Tuning a minibinder against a SnoaL-like protein

The target was a SnoaL-like domain-containing protein from Hyphomicrobiales.

Target sequence: MSGLLRSRDPSIVDELWSDGFRLVGSEVGEMATSREQLVALFRKLFTRTVRYAFDFPIVEVDVDGNVAWLFAEGALLADDGEKSERLPYRLTAVFTFADERWRWRLFSGAEPAPSLEAP

Starting minibinder: GREVEWEIRVRSHSASLLFALLFIFARDKDGRTVYNKSVQLPDPIPPGEESAPVIIKVDDPDAEVRVNVISHAKGNGPPEYEVIIRRLNQ

Backbone model:
Amino acid sequence: MSGLLRSRDPSIVDELWSDGFRLVGSEVGEMATSREQLVALFRKLFTRTVRYAFDFPIVEVDVDGNVAWLFAEGALLADDGEKSERLPYRLTAVFTFADERWRWRLFSGAEPAPSLEAP
Amino acid sequence: GREVEWEIRVRSHSASLLFALLFIFARDKDGRTVYNKSVQLPDPIPPGEESAPVIIKVDDPDAEVRVNVISHAKGNGPPEYEVIIRRLNQ
């Protein structure tokens, strides 16, 4: 998935999509619950000047029967050709095993909020 | 920089066909990820056999490759497998 994002390869939709899949991104309103919405989401993303990739030094996976989940923590890399930024990022993903393969069921990405200094 | 190729195989010790989704990453000496890819093996692995190789290219000769596996096999208990990671000299 991350390599297809870096290269702006539209086949990322085919890697992620099966019936029942949902993507929740970190930006306001960034959600896809249909294949058409997922295509539109990546089309919009790929037209931006900035190119994105993930750097996840922490990756934990676990499996229980036909369900698996992944927690990844690190950064979203944003590169506009002149500079690169690292934005803190967490990914939670769920997979289901069906039709002799593991399929993405949920992609939930979030930027951690800064700590609040409150009495 | 200079690319290094790595070969990844999964050897099945399960009693039935083993299906595997691989999360492949490489980290530099500072612990930063310099490669990250998921690979659904196209064919299940029969008992006692190895998968076809997955070849990756890592643009950091000092990086180390790690693999997390999500696996499925019919039967009681967790699926049994071995991940074989080999650096190919280039």
């Amino acid at each position: 998935m991350s390599g297809l994002l870096r290269s702006r390869d539209p086949s990322i939709v085919d890697e992620l999509w099966s019936d029942g899949f949902r993507l929740v991104g970190s930006e306001v309103g960034e959600m896809a619950t249909s294949r058409e919405q997922l295509v539109a989401l990546f089309r919009k993303l790929f037209t931006r000047t900035v190119r994105y990739a993930f750097d996840f030094p922490i990756v934990e996976v676990d499996v229980d029967g036909n369900v698996a989940w992944l927690f990844a923590e690190g950064a979203l890399l944003a590169d506009d050709g002149e500079k690169s930024e690292r934005l803190p990022y967490r990914l939670t993903a769920v997979f289901t095993f069906a039709d002799e393969r593991w399929r993405w069921r949920l992609f939930s990405g979030a930027e951690p909020a800064p700590s609040l200094e409150a009495p | 920089g200079r690319e290094v190729e790595w070969e990844i195989r999964v050897r099945s010790h399960s009693a039935s066909l083993l299906f595997a989704l691989l999360f492949i990453f490489a980290r530099d000496k500072d612990g930063r990820t310099v490669y990250n890819k998921s690979v659904q093996l196209p064919d299940p692995i029969p008992p006692g056999e190895e998968s076809a190789p997955v070849i990756i290219k890592v643009d950091d000769p000092d990086a180390e490759v790690r693999v997390n596996v999500i696996s499925h096999a019919k039967g009681n208990g967790p699926p049994e497998y071995e991940v074989i990671i080999r650096r190919l000299n280039q």

All structures and binding effects described here were computed, and none was measured in an experiment.

The first round tried H72F on a binder strand, and it was predicted to diminish binding. The histidine had rested against target F97 and W102 while hydrogen bonding to N66. Phenylalanine kept the aromatic contacts and touched target G65 and N66, but its ring cannot make that bond, which probably mattered at this partly polar site. The starting design remained the parent, the best design so far and the base for the next mutation.

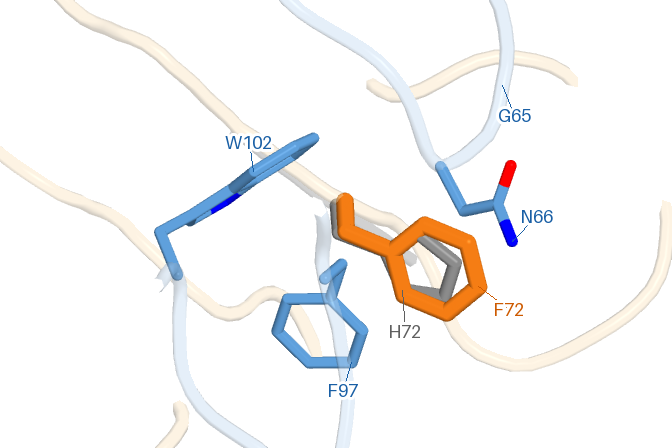
H72F beside target G65, N66, F97 and W102, with the old side chain in gray, the new one in orange and target residues in blue. Dashes in these pictures mark polar contacts in a single prediction; the text goes by what most predictions agree on, which may be fewer bonds.

Round 2 made F23V, which was also predicted to diminish binding. From its strand, the phenylalanine had spanned a hydrophobic patch of target V61, L70 and F95, whereas valine reached only L70. Contacts shifted elsewhere too, with binder S38 losing its hydrogen bonds to target M1 and E15, so reduced coverage may have been only part of the cost.

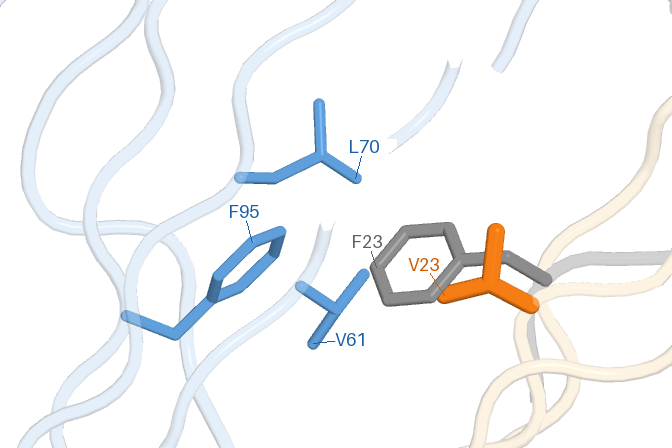
F23V with target V61, L70 and F95.

R27S and T33I came together in round 3, and predicted binding fell. The binder's R27, on a strand, had lain against target P57 and hydrogen bonded to the backbone of F56 and P57, while serine made no lasting contact. In a binder loop, I33 kept threonine's backbone bond and packing with target D55 but lacked the hydroxyl for a second bond. Either loss could have been responsible.

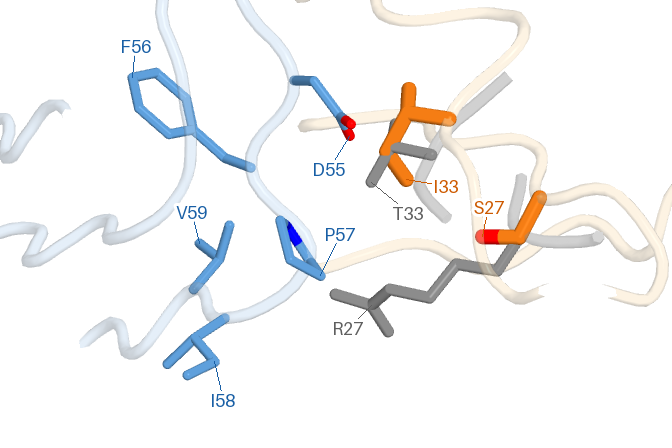
R27S and T33I with target residues D55 through V59.

Round 4 paired Q40G with S71N, both on binder strands, and was predicted to diminish binding sharply. The complex could no longer be modelled reliably. Q40 had leaned on target R101 and W102 and hydrogen bonded to the W102 backbone, whereas S71 had only grazed V63 and W102. Removing the glutamine side chain seemed the likelier cause, though the pair could not prove it.

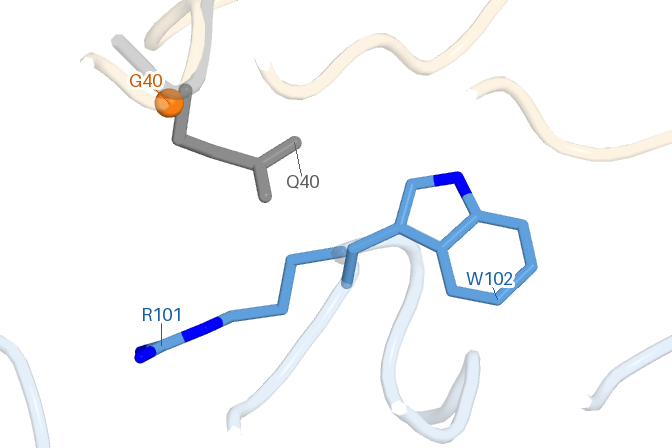
Q40G with target R101 and W102.

In round 5, R27K was predicted to diminish binding despite preserving the charge. Lysine still lay against target P57 and bonded to its backbone, but the bond to F56 was gone. Binder T33 and N36 also lost their packing against target D55 and S2, while new contacts formed elsewhere. A positive charge at position 27 was apparently not enough to stand in for arginine.

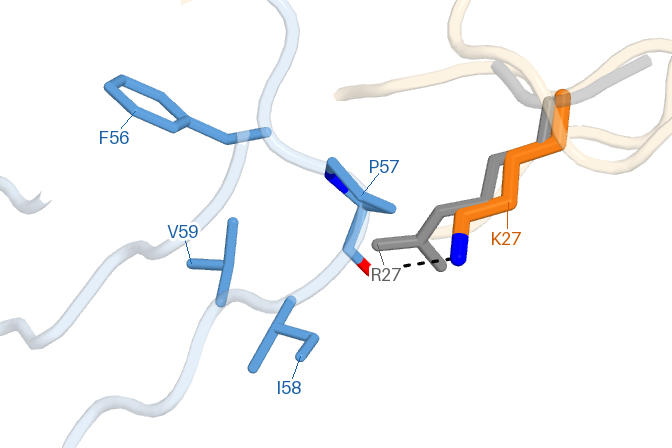
R27K with target F56, P57, I58 and V59.

Round 6 combined R32H and N36L, and the pair was predicted to boost binding. In the binder loop, R32 had placed its positive charge near target R86. Histidine removed that likely repulsion and hydrogen bonded to target D55. On the following strand, leucine kept asparagine's contact with target S2 and added hydrophobic contact with F56. Both changes made chemical sense, and neither could take sole credit. The double mutant became the parent.

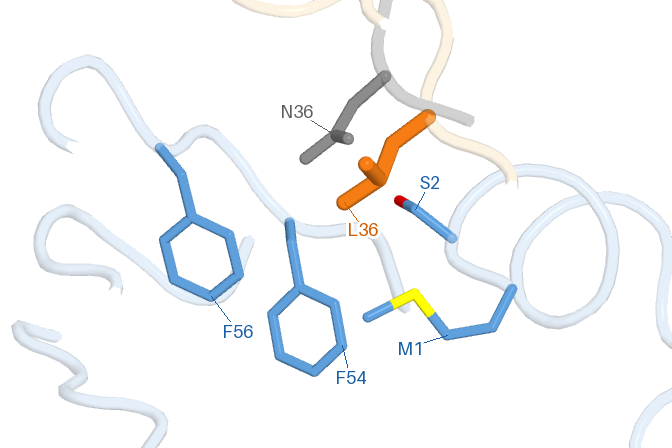
N36L with target M1, S2, F54 and F56.

Round 7 returned to F23V, which this time left predicted binding essentially unchanged. In the new parent, F23 touched target L70, F95 and W104, and valine again reached only L70. However, binder S38 gained packing and a hydrogen bond with target W104, and binder N68 bonded to the backbone of target V59. These may have offset the loss, suggesting that the value of the ring depended on its surroundings. The parent kept F23.

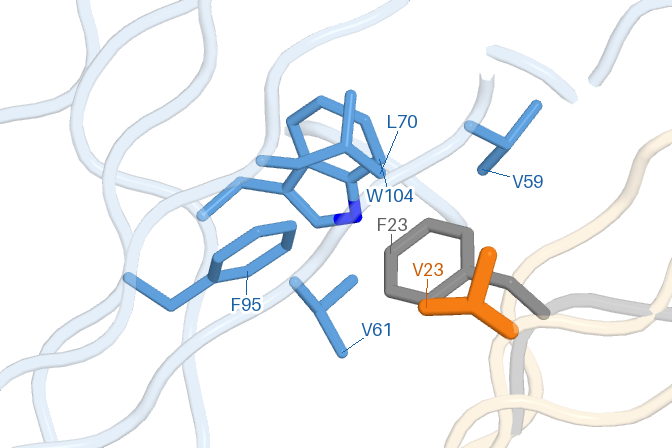
F23V with target V59, V61, L70, F95 and W104.

F25N, in round 8, was predicted to boost binding. The phenylalanine, two places along the strand from F23, had rested on target V59. Asparagine gave up that contact and hydrogen bonded to the backbone of target F56. A small amide that could satisfy a backbone group seemed to suit this spot better than a large ring. N25 joined H32 and L36 in the parent.

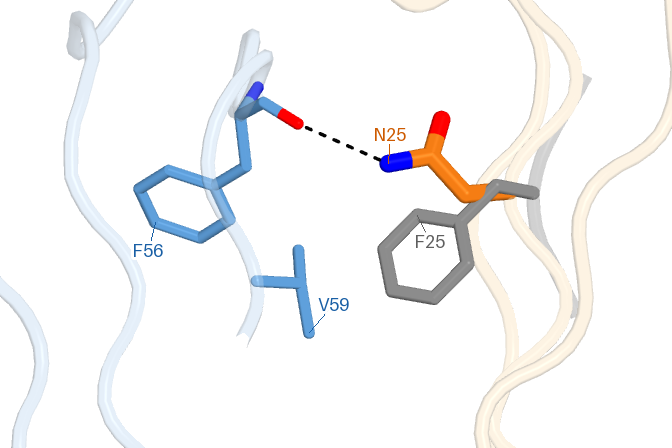
F25N with target F56 and V59.

Round 9 introduced L21D, and predicted binding dropped steeply. From the same strand, leucine had nestled against target F95 and W102. With aspartate there, no dependable bound arrangement emerged. Burying a carboxylate against aromatic rings means stripping away its water with little in return, a plausible reason for the drop.

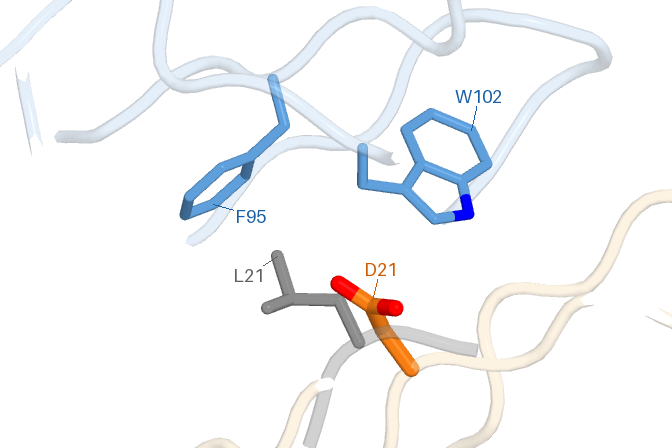
L21D with target F95 and W102.

Round 10 tried Q40W with H72Y, a combination predicted to diminish binding greatly. The original residues had both touched target W102, with Q40 bonding to its backbone and H72 to target N66. Two larger rings may have crowded the area and disrupted those bonds, but the modelled complex was too uncertain to show this or to separate the mutations.

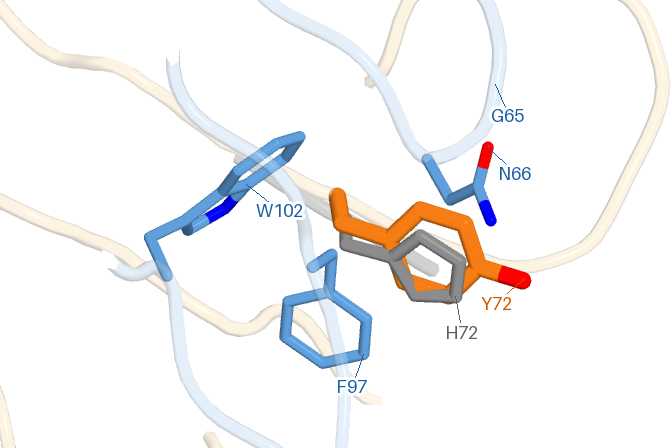
H72Y with target G65, N66, F97 and W102.

In round 11, F23Y was predicted to diminish binding severely, although it added only a hydroxyl. Tyrosine touched target V59 and L70, leaving behind F95 and W104. Binder H32 also lost its hold on target D55, and binder R27 its bond to target F56. Since valine had been tolerated in round 7 without F95 or W104, the likelier problem was fitting a longer, polar-tipped side chain into a hydrophobic patch.

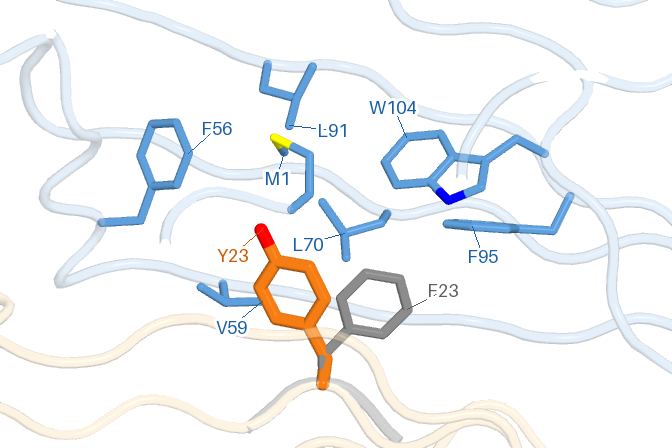
F23Y with target M1, F56, V59, L70, L91, F95 and W104.

Round 12 made N25Y, and it too was predicted to diminish binding by a wide margin. The hydrogen bond to the target F56 backbone vanished, and tyrosine merely brushed V59. A new salt bridge between binder K74 and target E100 did not make up the difference. Both aromatic residues seen at position 25 had now fared worse than asparagine.

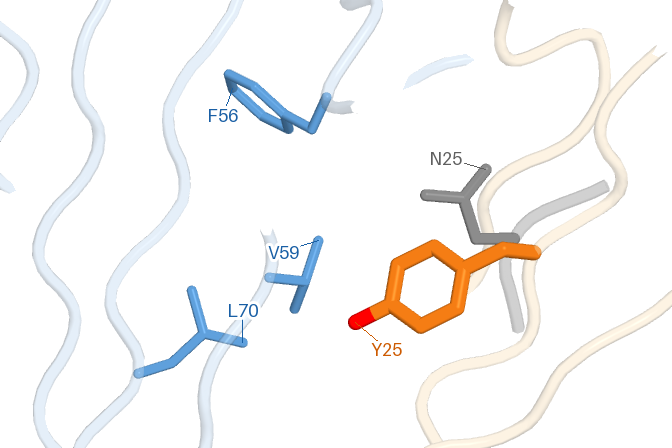
N25Y with target F56, V59 and L70.

L21S and T33N arrived together in round 13, with a large predicted loss of binding. The binder could not be placed on the target with any certainty. Serine removed most of the hydrophobic side chain that had met target F95 and W102, while asparagine replaced a threonine that had hydrogen bonded to target D55 and the F56 backbone. Round 9 made position 21 a suspect, but either change could have contributed.

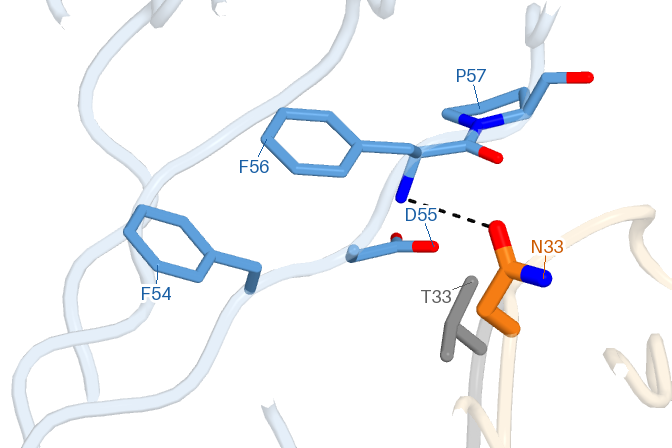
T33N with target F54, D55, F56 and P57.

Round 14 tested H32N, which was predicted to diminish binding heavily. Histidine had both pressed against target D55 and hydrogen bonded to it, whereas asparagine made only glancing contact with D55 and R86. Binder R27 also lost both backbone bonds to the target. Asparagine is uncharged, so avoiding repulsion from target R86 was apparently not histidine's only contribution. Its reach and shape probably counted too.

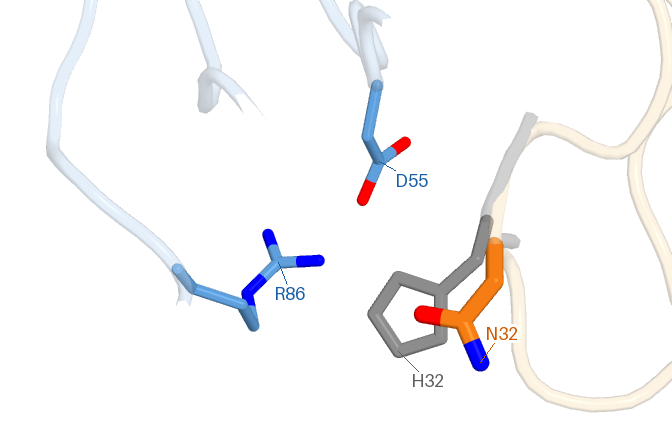
H32N with target D55 and R86.

With L36V in round 15, predicted binding again fell sharply. Valine still touched target S2 but no longer reached F56, and the backbone pairing at this position moved from target S2 to G3. Binder N25 lost its bond to target F56, and binder H32 its contacts with target D55. Leucine's extra length may have helped seat that whole side of the interface.

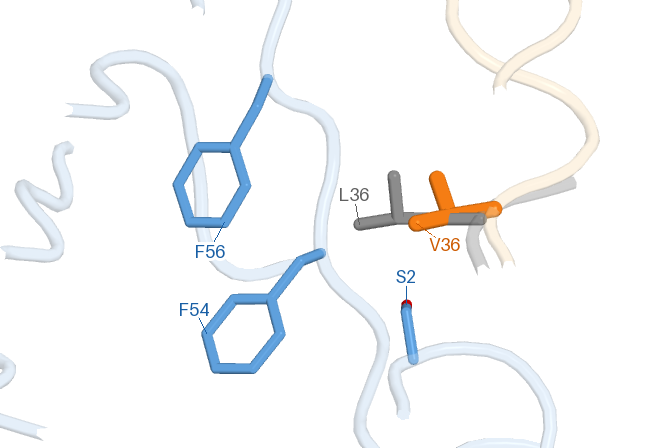
L36V with target S2, F54 and F56.

Round 16 combined L36K and I70V and was predicted to diminish binding drastically, leaving no trustworthy model of the complex. Lysine introduced a charge where leucine had met target S2 and F56. Valine shortened a strand isoleucine that had fitted among target V63, V61, A68, F95 and W102. Both could have weakened hydrophobic packing, and their shares were unknown.

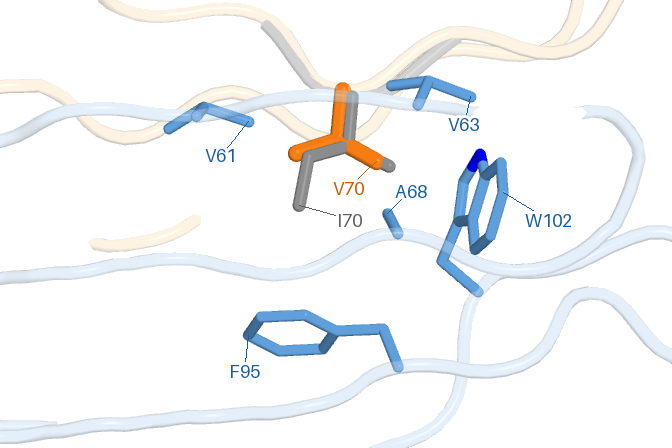
I70V with target V61, V63, A68, F95 and W102.

In round 17, Q40M was predicted to diminish binding substantially. Methionine, similar in size to glutamine, still lay against target R101 and W102 but had no amide to bond with the W102 backbone. Farther away, binder R27 and H32 lost bonds to target F56 and D55. This single mutation suggested that filling the space at position 40 was insufficient without the hydrogen bond.

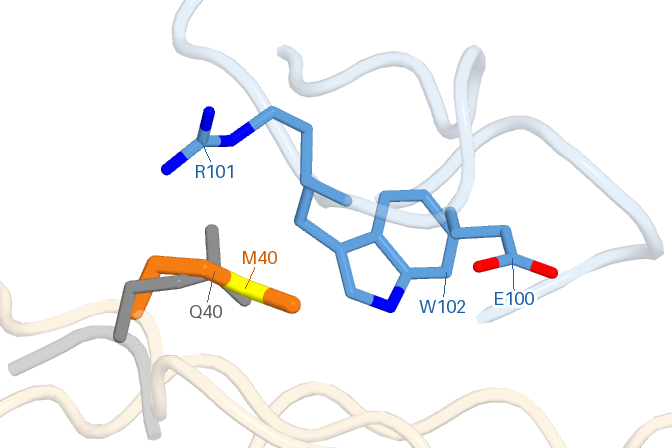
Q40M with target E100, R101 and W102.

Round 18 made S71Q, with no appreciable effect on predicted binding. Like serine, glutamine only skimmed target V63 and W102, consistent with a position that contributed little to the interface. The parent kept S71.

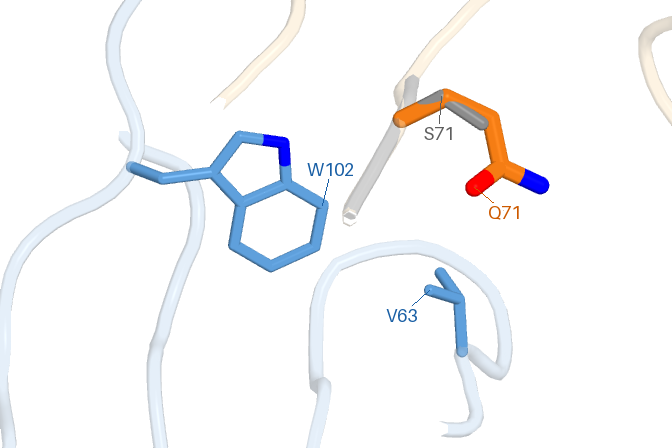
S71Q with target V63 and W102.

Round 19 tried R27L, and it was predicted to boost binding. Leucine kept the contact with target P57 while giving up arginine's hydrogen bonds to the F56 and P57 backbone. A compact hydrophobic side chain may have suited the proline ring better than flexible, charged arginine or lysine, and serine had been too short for steady contact. Binder N25 and T33 still bonded to target F56, perhaps making arginine's bonds dispensable, though the contacts alone did not explain the gain. L27 was carried forward.

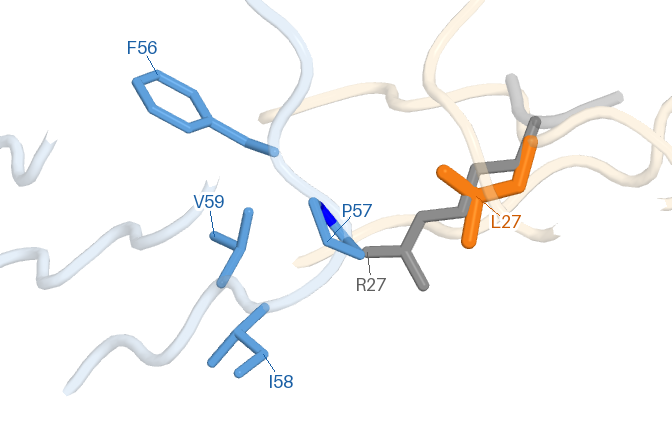
R27L with target F56, P57, I58 and V59.

That design, carrying F25N, R27L, R32H and N36L, was the best of the run. It was predicted to bind far better than the starting minibinder, and its interface was modelled with confidence.

Final minibinder: GREVEWEIRVRSHSASLLFALLFINALDKDGHTVYLKSVQLPDPIPPGEESAPVIIKVDDPDAEVRVNVISHAKGNGPPEYEVIIRRLNQ

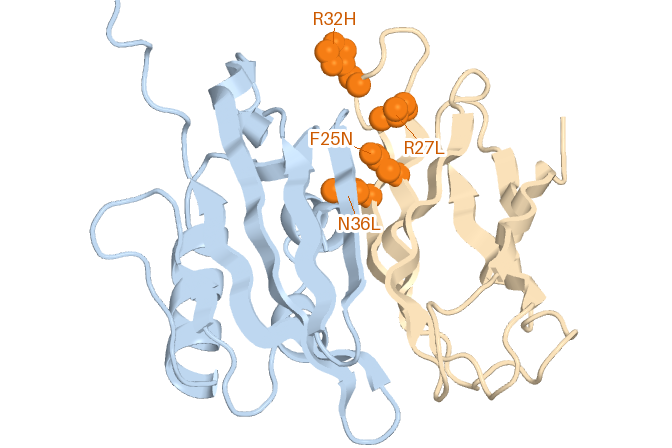
The whole final complex, with the target in pale blue, the binder in pale orange and the side chains that differ from the start as orange spheres.

Against this target, the predictions favored a hydrophobic center with well-placed polar groups around it. Binder L21, F23 and I70 covered the target's strand surface around L70, F95 and W102, with F19 alongside at target F97. Aspartate at binder position 21 and tyrosine at 23 were strongly disfavored, and valine at 23 was at best neutral. Around target W102, the preferred binder residues both packed and hydrogen bonded: Q40 to the W102 backbone and H72 to N66. Nonpolar replacements of similar size fared worse at both.

Along the target's D55 to P57 stretch, the predictions favored binder H32 and T33 against D55, a small amide at 25 for the F56 backbone, and leucines at 36 and 27 against F56 and P57. They argued against an aromatic ring at binder position 25, lysine at 27, shorter side chains at 32 and 36 and, more tentatively, a positive charge near target R86.